The target is an alkylhydroperoxidase-like protein from Hyphomicrobiales.

Target sequence: MIMKPRLNFYGQAPELTKALVALNKAVDECGLEKSLLHLIKLRASQINGCSFCVEMHSREARVDGETEQRLYLVSAWKESPLFTDRERAAFAWVEAVTKIADAGVPDELYEKALQHFSAEELTKLTVATGVINIWNRLCVSFHAIHPMPAANAA

Starting binder: QSEEEEALERMEEILEEFEEELEELEEDDDDDDEDNRFDLLKMQDLYDNAKYQYDYFKQEYDESQ

Structure prediction before any mutation:
Amino acid sequence: MIMKPRLNFYGQAPELTKALVALNKAVDECGLEKSLLHLIKLRASQINGCSFCVEMHSREARVDGETEQRLYLVSAWKESPLFTDRERAAFAWVEAVTKIADAGVPDELYEKALQHFSAEELTKLTVATGVINIWNRLCVSFHAIHPMPAANAA
Amino acid sequence: QSEEEEALERMEEILEEFEEELEELEEDDDDDDEDNRFDLLKMQDLYDNAKYQYDYFKQEYDESQ
Repeated sequence: MIMKPRLNFYGQAPELTKALVALNKAVDECGLEKSLLHLIKLRASQINGCSFCVEMHSREARVDGETEQRLYLVSAWKESPLFTDRERAAFAWVEAVTKIADAGVPDELYEKALQHFSAEELTKLTVATGVINIWNRLCVSFHAIHPMPAANAA
Repeated sequence: QSEEEEALERMEEILEEFEEELEELEEDDDDDDEDNRFDLLKMQDLYDNAKYQYDYFKQEYDESQ
């Protein structure tokens, strides 16, 4: 089966998508490390199965200096020593917030997050998680297709 | 004018806004400015996403005429 875009959400709701783009820019400029933002965006996108977002955020991270090895291990971050304690705390938080209906956000996770993030930073991280989840939902719901490698060049 | 044609026109406007921002970022290019490089990368990806979707729906619209 050939995957096809289902609906042009930029054209159907331009004011909402412009607001989303502006919020996305505010997240990118909020003061959290850019490398951390790449990692948590990739992880949320993996959880939500957004192929467009996985392709984009892994590529953006690579262009911004991230290693292939760390990117390959994001989906298995718990089992890898290649991530700092701060990065590991961010992954745990972002996973819980992304899957919030499964188990909520337990008190011990919140306490652990505050060992690595200020209240201000944790708020920013949570908003960033929400924004990537909105993009994941739009792209998955409406079948956004990641750019095709090599074959498009032929 | 159909709803599909109107959506394409609104998408064209969004693409034009993205193109203008890309031109500004490229004119201010300082390869050692990490924030500018990040803004350029980010804006390029937003444009590519929107352009890819636009091209698909534009082609379908044109084929339907």

Every structure and binding change described here is a computer prediction, not a measurement.

What happens when the binder receives p.Ala7His, p.Ala50Tyr and p.Phe57Leu?

Result: A predicted loss, so the starting binder remains the working design. Ala7 in its first helix and Ala50 in its second lie against target Gly11 and Tyr10, while Phe57 covers the target loop from Pro5 to Asn8. Larger rings may crowd the alanine sites, and leucine may cover the loop less well, but the variant cannot be placed reliably.

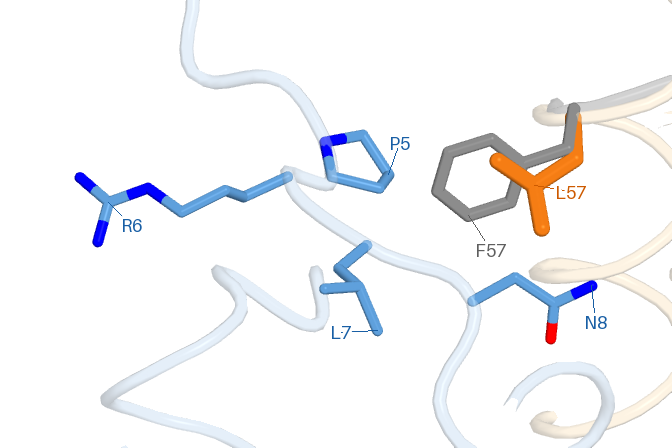
p.Phe57Leu overlaid on the earlier pose beside target Pro5 to Asn8, with the old side chain gray, the new one orange and target residues blue. Throughout, dashed lines are the polar contacts of just the one model drawn; the discussion ignores those that don't recur across predictions.

How do p.Asp39Ser and p.Lys42Asp, both in the second helix, fare?

Result: The pair is predicted to boost binding and enters the working design. Serine replaces a like-charge encounter with target Glu29 with a hydrogen bond. Position 42 gives up its salt bridge to target Asp28 for one to Lys41, plus a hydrogen bond to Asn24, although it now sits near acidic Asp28 and Glu60. Binder Arg37 also pairs with target Asp64. The new partnerships seem to outweigh the repulsion, though neither mutation is tested alone.

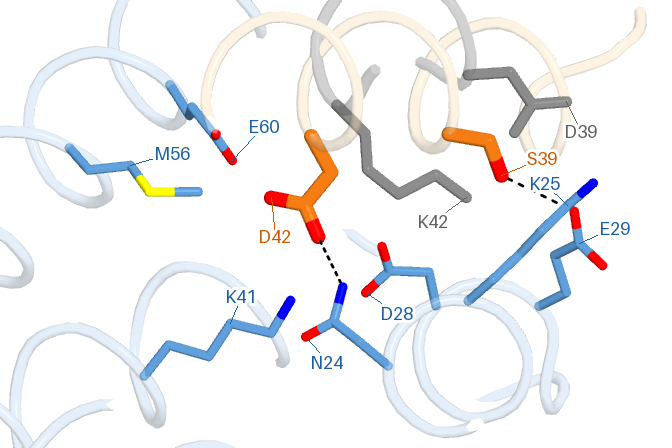
p.Lys42Asp and p.Asp39Ser among target Asn24, Asp28, Glu29, Lys41 and Glu60.

What about p.Ala7Tyr with p.Arg10Leu?

Result: Predicted binding falls, and both are dropped. Binder Arg10 rests on target Pro14 and hydrogen-bonds to the Gly11 backbone, which a leucine side chain cannot do. Tyrosine may also be too bulky beside Gly11, but there is no dependable pose to check.

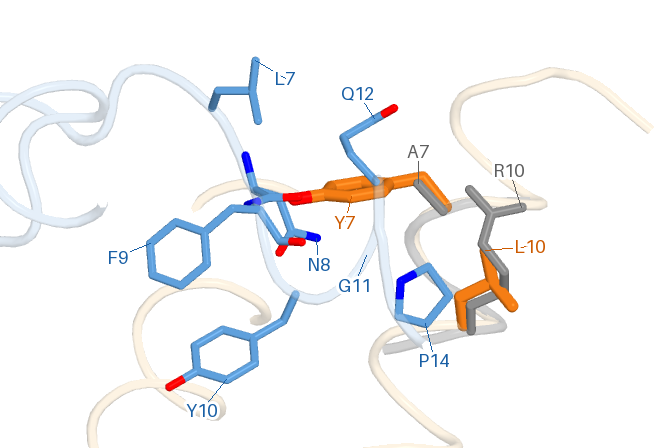
p.Ala7Tyr and p.Arg10Leu overlaid on the earlier pose near target Gly11 and Pro14.

What follows from p.Glu3Ala, p.Glu21Gly and p.Leu41Ala?

Result: A large predicted loss leaves the working design unchanged. Binder Glu3 has no steady partner, but Glu21 pairs with target Lys25, and Leu41 lies against target Glu60 and Val63. The variant's position is uncertain. It probably suffers from losing charge and hydrophobic bulk, and glycine can also loosen a helix.

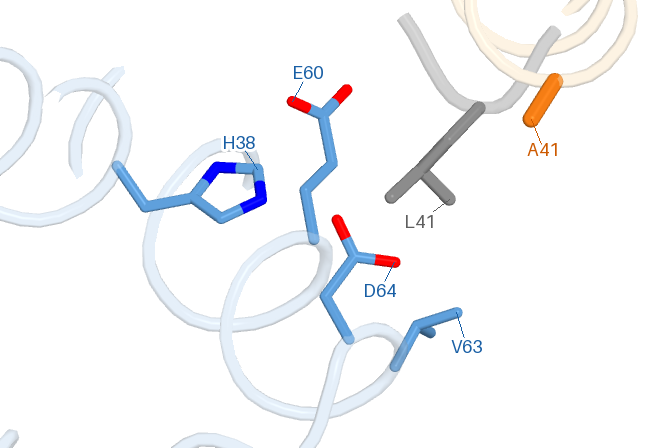
p.Leu41Ala beside target His38, Glu60, Val63 and Asp64.

How does p.Ala7Ile do alone?

Result: It brings a predicted gain and is kept. Isoleucine retains the contact with target Gly11 and reaches Gln12, while binder Gln53 gains a hydrogen bond to the target's Phe9 backbone. Glycine leaves room on a helix surface, and a branched aliphatic side chain plausibly fills it better than alanine.

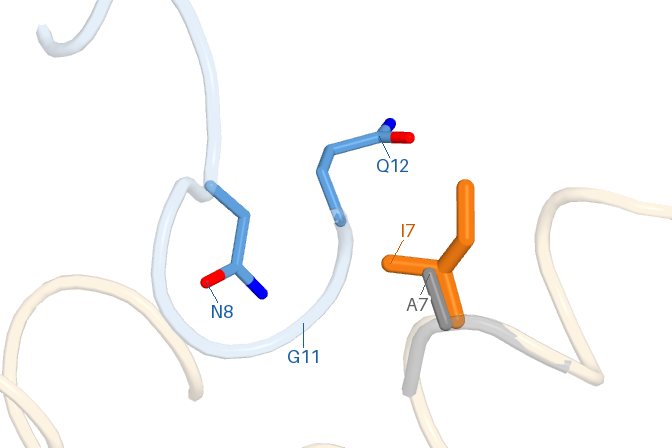
p.Ala7Ile beside target Asn8, Gly11 and Gln12.

What do p.Leu41Lys and p.Leu46Lys do in the second helix?

Result: They are predicted to diminish binding and are discarded. Position 41 gains a salt bridge to target Asp64 but leaves Val63. Position 46 stays on target Trp135 but trades Val21 for Asn24. Binder Asp42 also loses its bridge to target Lys41. One new charge pair apparently cannot repay that loss and the weaker hydrophobic packing.

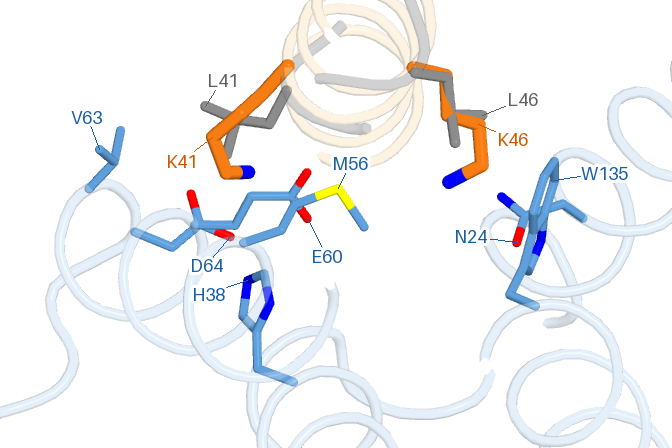
p.Leu41Lys and p.Leu46Lys near target Asn24, Glu60, Val63, Asp64 and Trp135.

Where do p.Met11Asp, p.Phe38Ile and p.Phe57Met lead?

Result: To a steep predicted loss, and none is kept. Binder Met11 lies against target Tyr10, Phe38 fits among target Asp28, Lys34, Leu37 and His38, and Phe57 covers the target's N-terminal loop. Removing two rings and putting a charge beside Tyr10 could each hurt, and no reliable pose emerges.

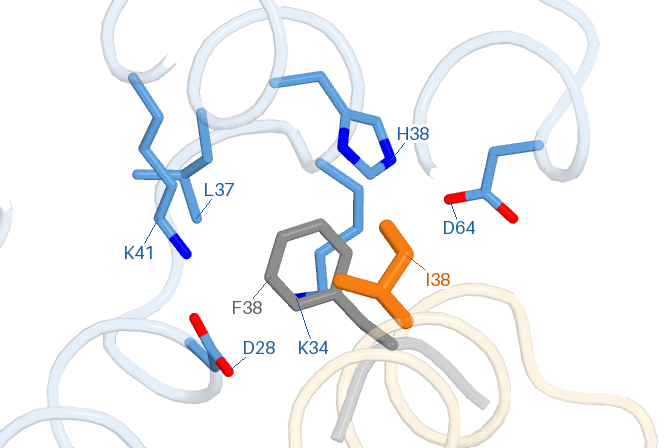
p.Phe38Ile overlaid on the earlier pose among target Asp28, Lys34, Leu37 and His38.

What is the effect of p.Glu17Asp in the first helix?

Result: A predicted gain, which the working design takes up. Both acids form a salt bridge with target Lys18, so the contacts do not explain the difference. The shorter side chain may hold the pair with less flexibility.

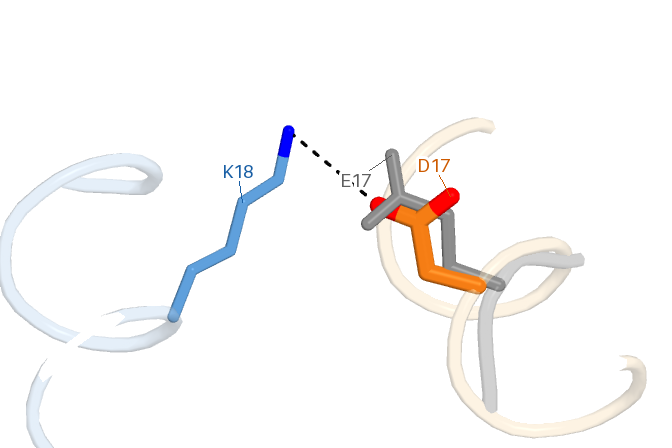
p.Glu17Asp beside target Lys18.

What comes of p.Arg10Met, p.Arg37Gln and p.Gln53Lys?

Result: The trio is predicted to diminish binding sharply and is set aside. Binder Arg10 and Gln53 hydrogen-bond to the target backbone at Gly11 and Phe9, and Arg37 pairs with target Asp64. All these polar links are at risk, but the variant cannot be positioned well enough to show which matters.

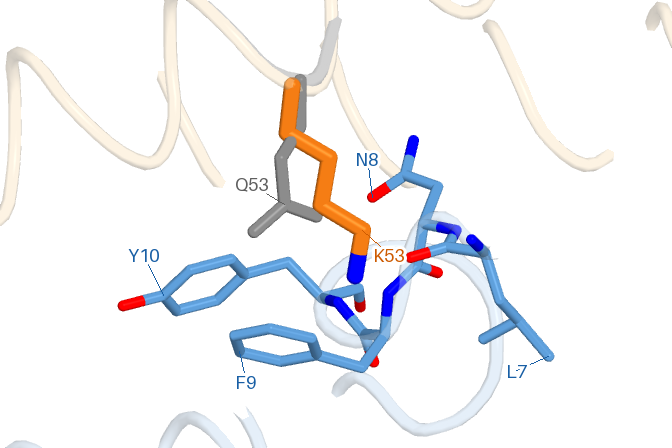
p.Gln53Lys overlaid on the earlier pose beside target Leu7 to Tyr10.

How does the binder respond to p.Leu25Met?

Result: Predicted binding holds about level, and leucine stays. At this first-helix site, leucine only grazes target Lys25, whereas methionine lies against it. Contact with a flexible lysine at the interface's edge seems to be worth little.

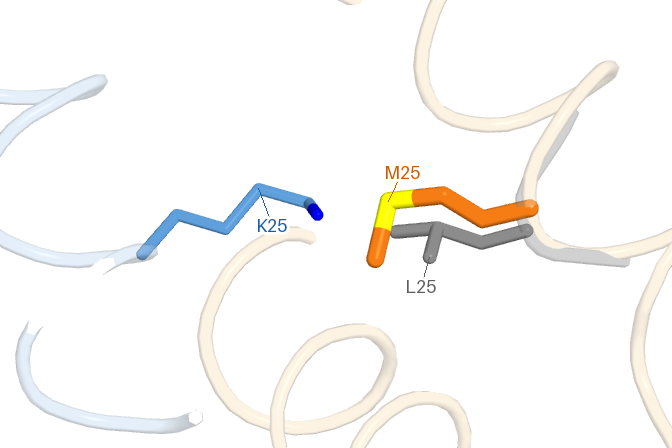
p.Leu25Met beside target Lys25.

What if p.Ile14Phe, p.Leu41Gln and p.Asp45Glu come together?

Result: A large predicted loss rules out the set. The binder adopts a different pose, with Phe14 meeting target Asn8 and Gly11 where Ile14 met Tyr10 and Pro14. Binder positions 41 and 45 lose all steady contact, including the salt bridge to target Arg59. Longer or bulkier side chains may not fit the original arrangement.

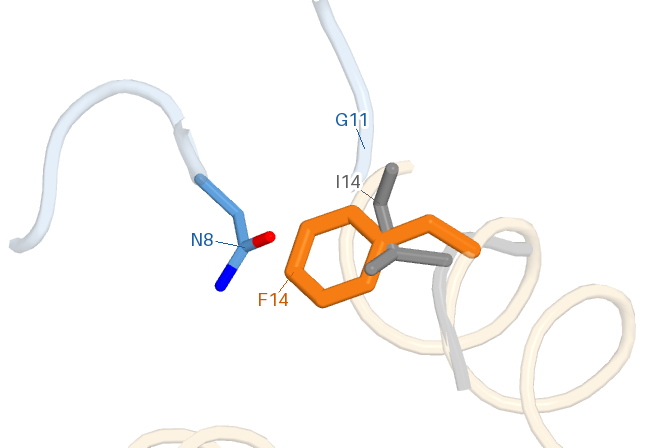
p.Ile14Phe near target Asn8 and Gly11, with the old binder overlaid on the new pose.

How do p.Asp45Asn and p.Phe57Trp compare with the working design?

Result: They give a heavy predicted loss and are dropped. Asparagine removes the like-charge encounter with target Glu60 and hydrogen-bonds to it and Arg59, but gives up the Arg59 salt bridge. Tryptophan touches the same loop residues as phenylalanine, yet binder Tyr52 leaves target Pro5 and Gln53 leaves target Phe9. The lost charge, a disturbance from the larger ring, or both could be responsible.

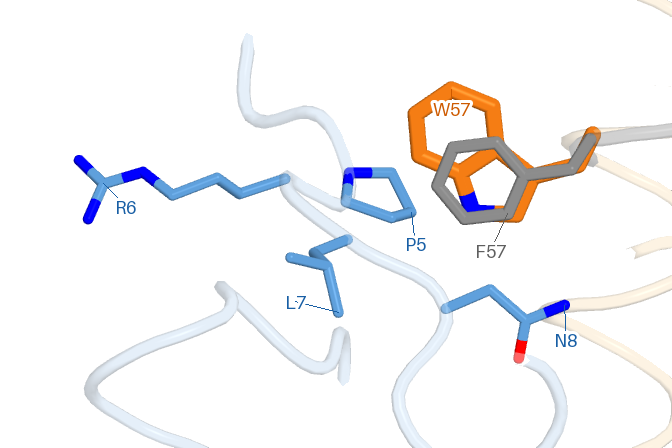
p.Phe57Trp against target Pro5 to Asn8.

What do p.Glu34Asp, p.Phe38Tyr and p.Ser39Ala change?

Result: Predicted binding barely moves, so the working design stands. Either acid at position 34 only brushes target Lys34. Tyrosine keeps the ring's contacts and adds a hydrogen bond to target Lys41, while alanine gives up serine's bond to target Glu29. The two effects may cancel.

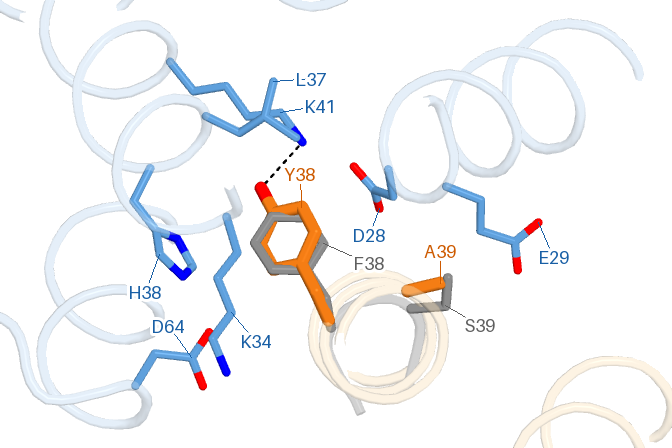
p.Phe38Tyr and p.Ser39Ala near target Glu29, Lys34, His38 and Lys41.

What about p.Tyr52Leu with p.Phe57Trp?

Result: The pair is predicted to diminish binding and is not retained. Binder Tyr52 spans target Pro5 and Ile145, whereas leucine meets only Pro147. Tryptophan again keeps its loop contacts, and binder Gln53 again loses its bond to the target's Phe9 backbone. That repetition suggests the larger ring unsettles its neighbors, without proving it causes the loss.

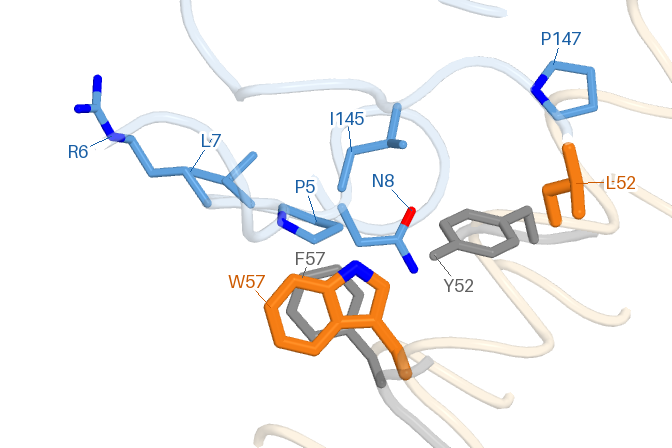
p.Tyr52Leu and p.Phe57Trp near target Pro5 to Asn8, Ile145 and Pro147.

How do p.Asp45Lys, p.Gln53Val and p.Tyr54Ser turn out?

Result: A large predicted loss, and all are discarded. The variant has no trustworthy pose. Lysine would put a positive charge where binder Asp45 pairs with target Arg59, and valine cannot supply Gln53's hydrogen bond. Binder Tyr54 has no steady target contact to lose.

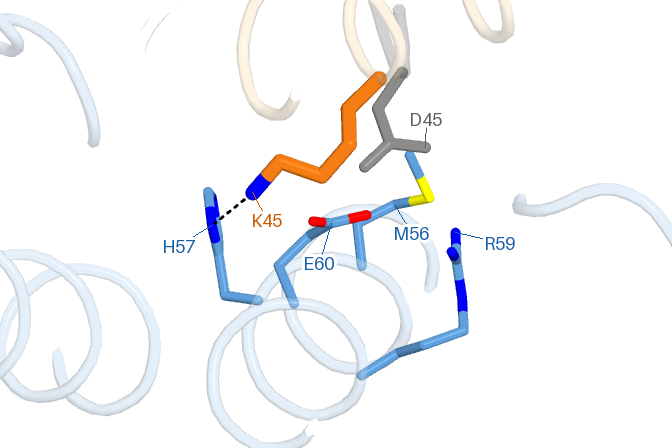
p.Asp45Lys near target Met56, His57, Arg59 and Glu60.

What happens with p.Phe18Val and p.Phe57Met?

Result: Predicted binding drops steeply, and both phenylalanines stay. Binder Phe18 reaches from the first helix to target Tyr10 and Val21, a span probably too wide for valine. Methionine lacks the flat face that Phe57 offers the target loop. With no reliable placement, these remain inferences.

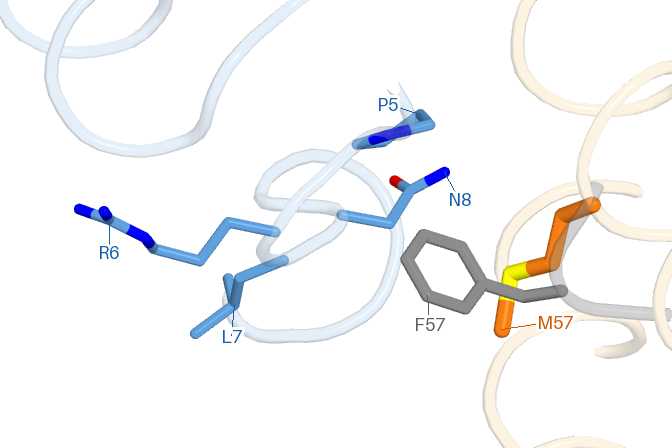
p.Phe57Met beside target Pro5 to Asn8.

What is the effect of p.Met11His, p.Glu13Asp and p.Phe38Tyr?

Result: They are predicted to boost binding and join the working design. Histidine keeps the contact with target Tyr10 and hydrogen-bonds to Asn8. Tyrosine again bonds to target Lys41, this time with binder Ser39 still present, while position 13 has no steady contact before or after. Binder Arg10 gains a bond to the target's Gln12 backbone, although Gln53 loses its bond to Phe9 and Tyr52 leaves Pro5. The added hydrogen bonds plausibly help, but no single mutation can take the credit.

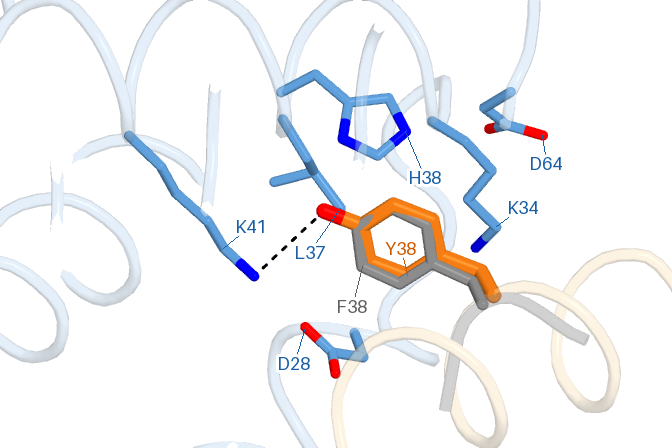
p.Phe38Tyr among target Asp28, Lys34, Leu37, His38 and Lys41.

That variant is the best overall, with a confidently modelled interface and a large predicted gain over the start. It carries p.Ala7Ile, p.Met11His, p.Glu13Asp, p.Glu17Asp, p.Phe38Tyr, p.Asp39Ser and p.Lys42Asp.

Final binder: QSEEEEILERHEDILEDFEEELEELEEDDDDDDEDNRYSLLDMQDLYDNAKYQYDYFKQEYDESQ

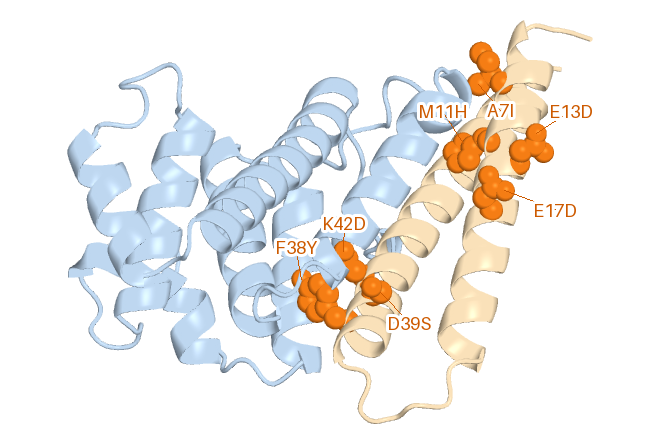
The final complex, with the target pale blue, the binder pale orange and side chains that differ from the start as orange spheres.

On the binder's first helix, the predictions favor close packing around target Tyr10, Gly11, Pro14 and Val21, supplied by Ile7, Ile14 and Phe18. Binder Arg10 and His11 add hydrogen bonds, and Asp17 and Glu21 meet target Lys18 and Lys25. Only the preferences for Ile7 and Asp17 rest on single mutations.

On the second helix, they favor an aromatic ring at 38, leucines at 41 and 46, and Tyr52 and Phe57 against the target's terminal loops. Polar residues should match their partners: binder Arg37 with target Asp64, Ser39 with Glu29, Asp42 with Lys41 and Asn24, and Asp45 with Arg59.

The combinations to avoid are those that put lysine at the leucine sites, strip away interface rings, or replace Arg10, Asp45 or Phe57. These all brought predicted losses, though always alongside other mutations. An extra contact at the edge, or a new salt bridge bought with hydrophobic packing, brought no predicted gain.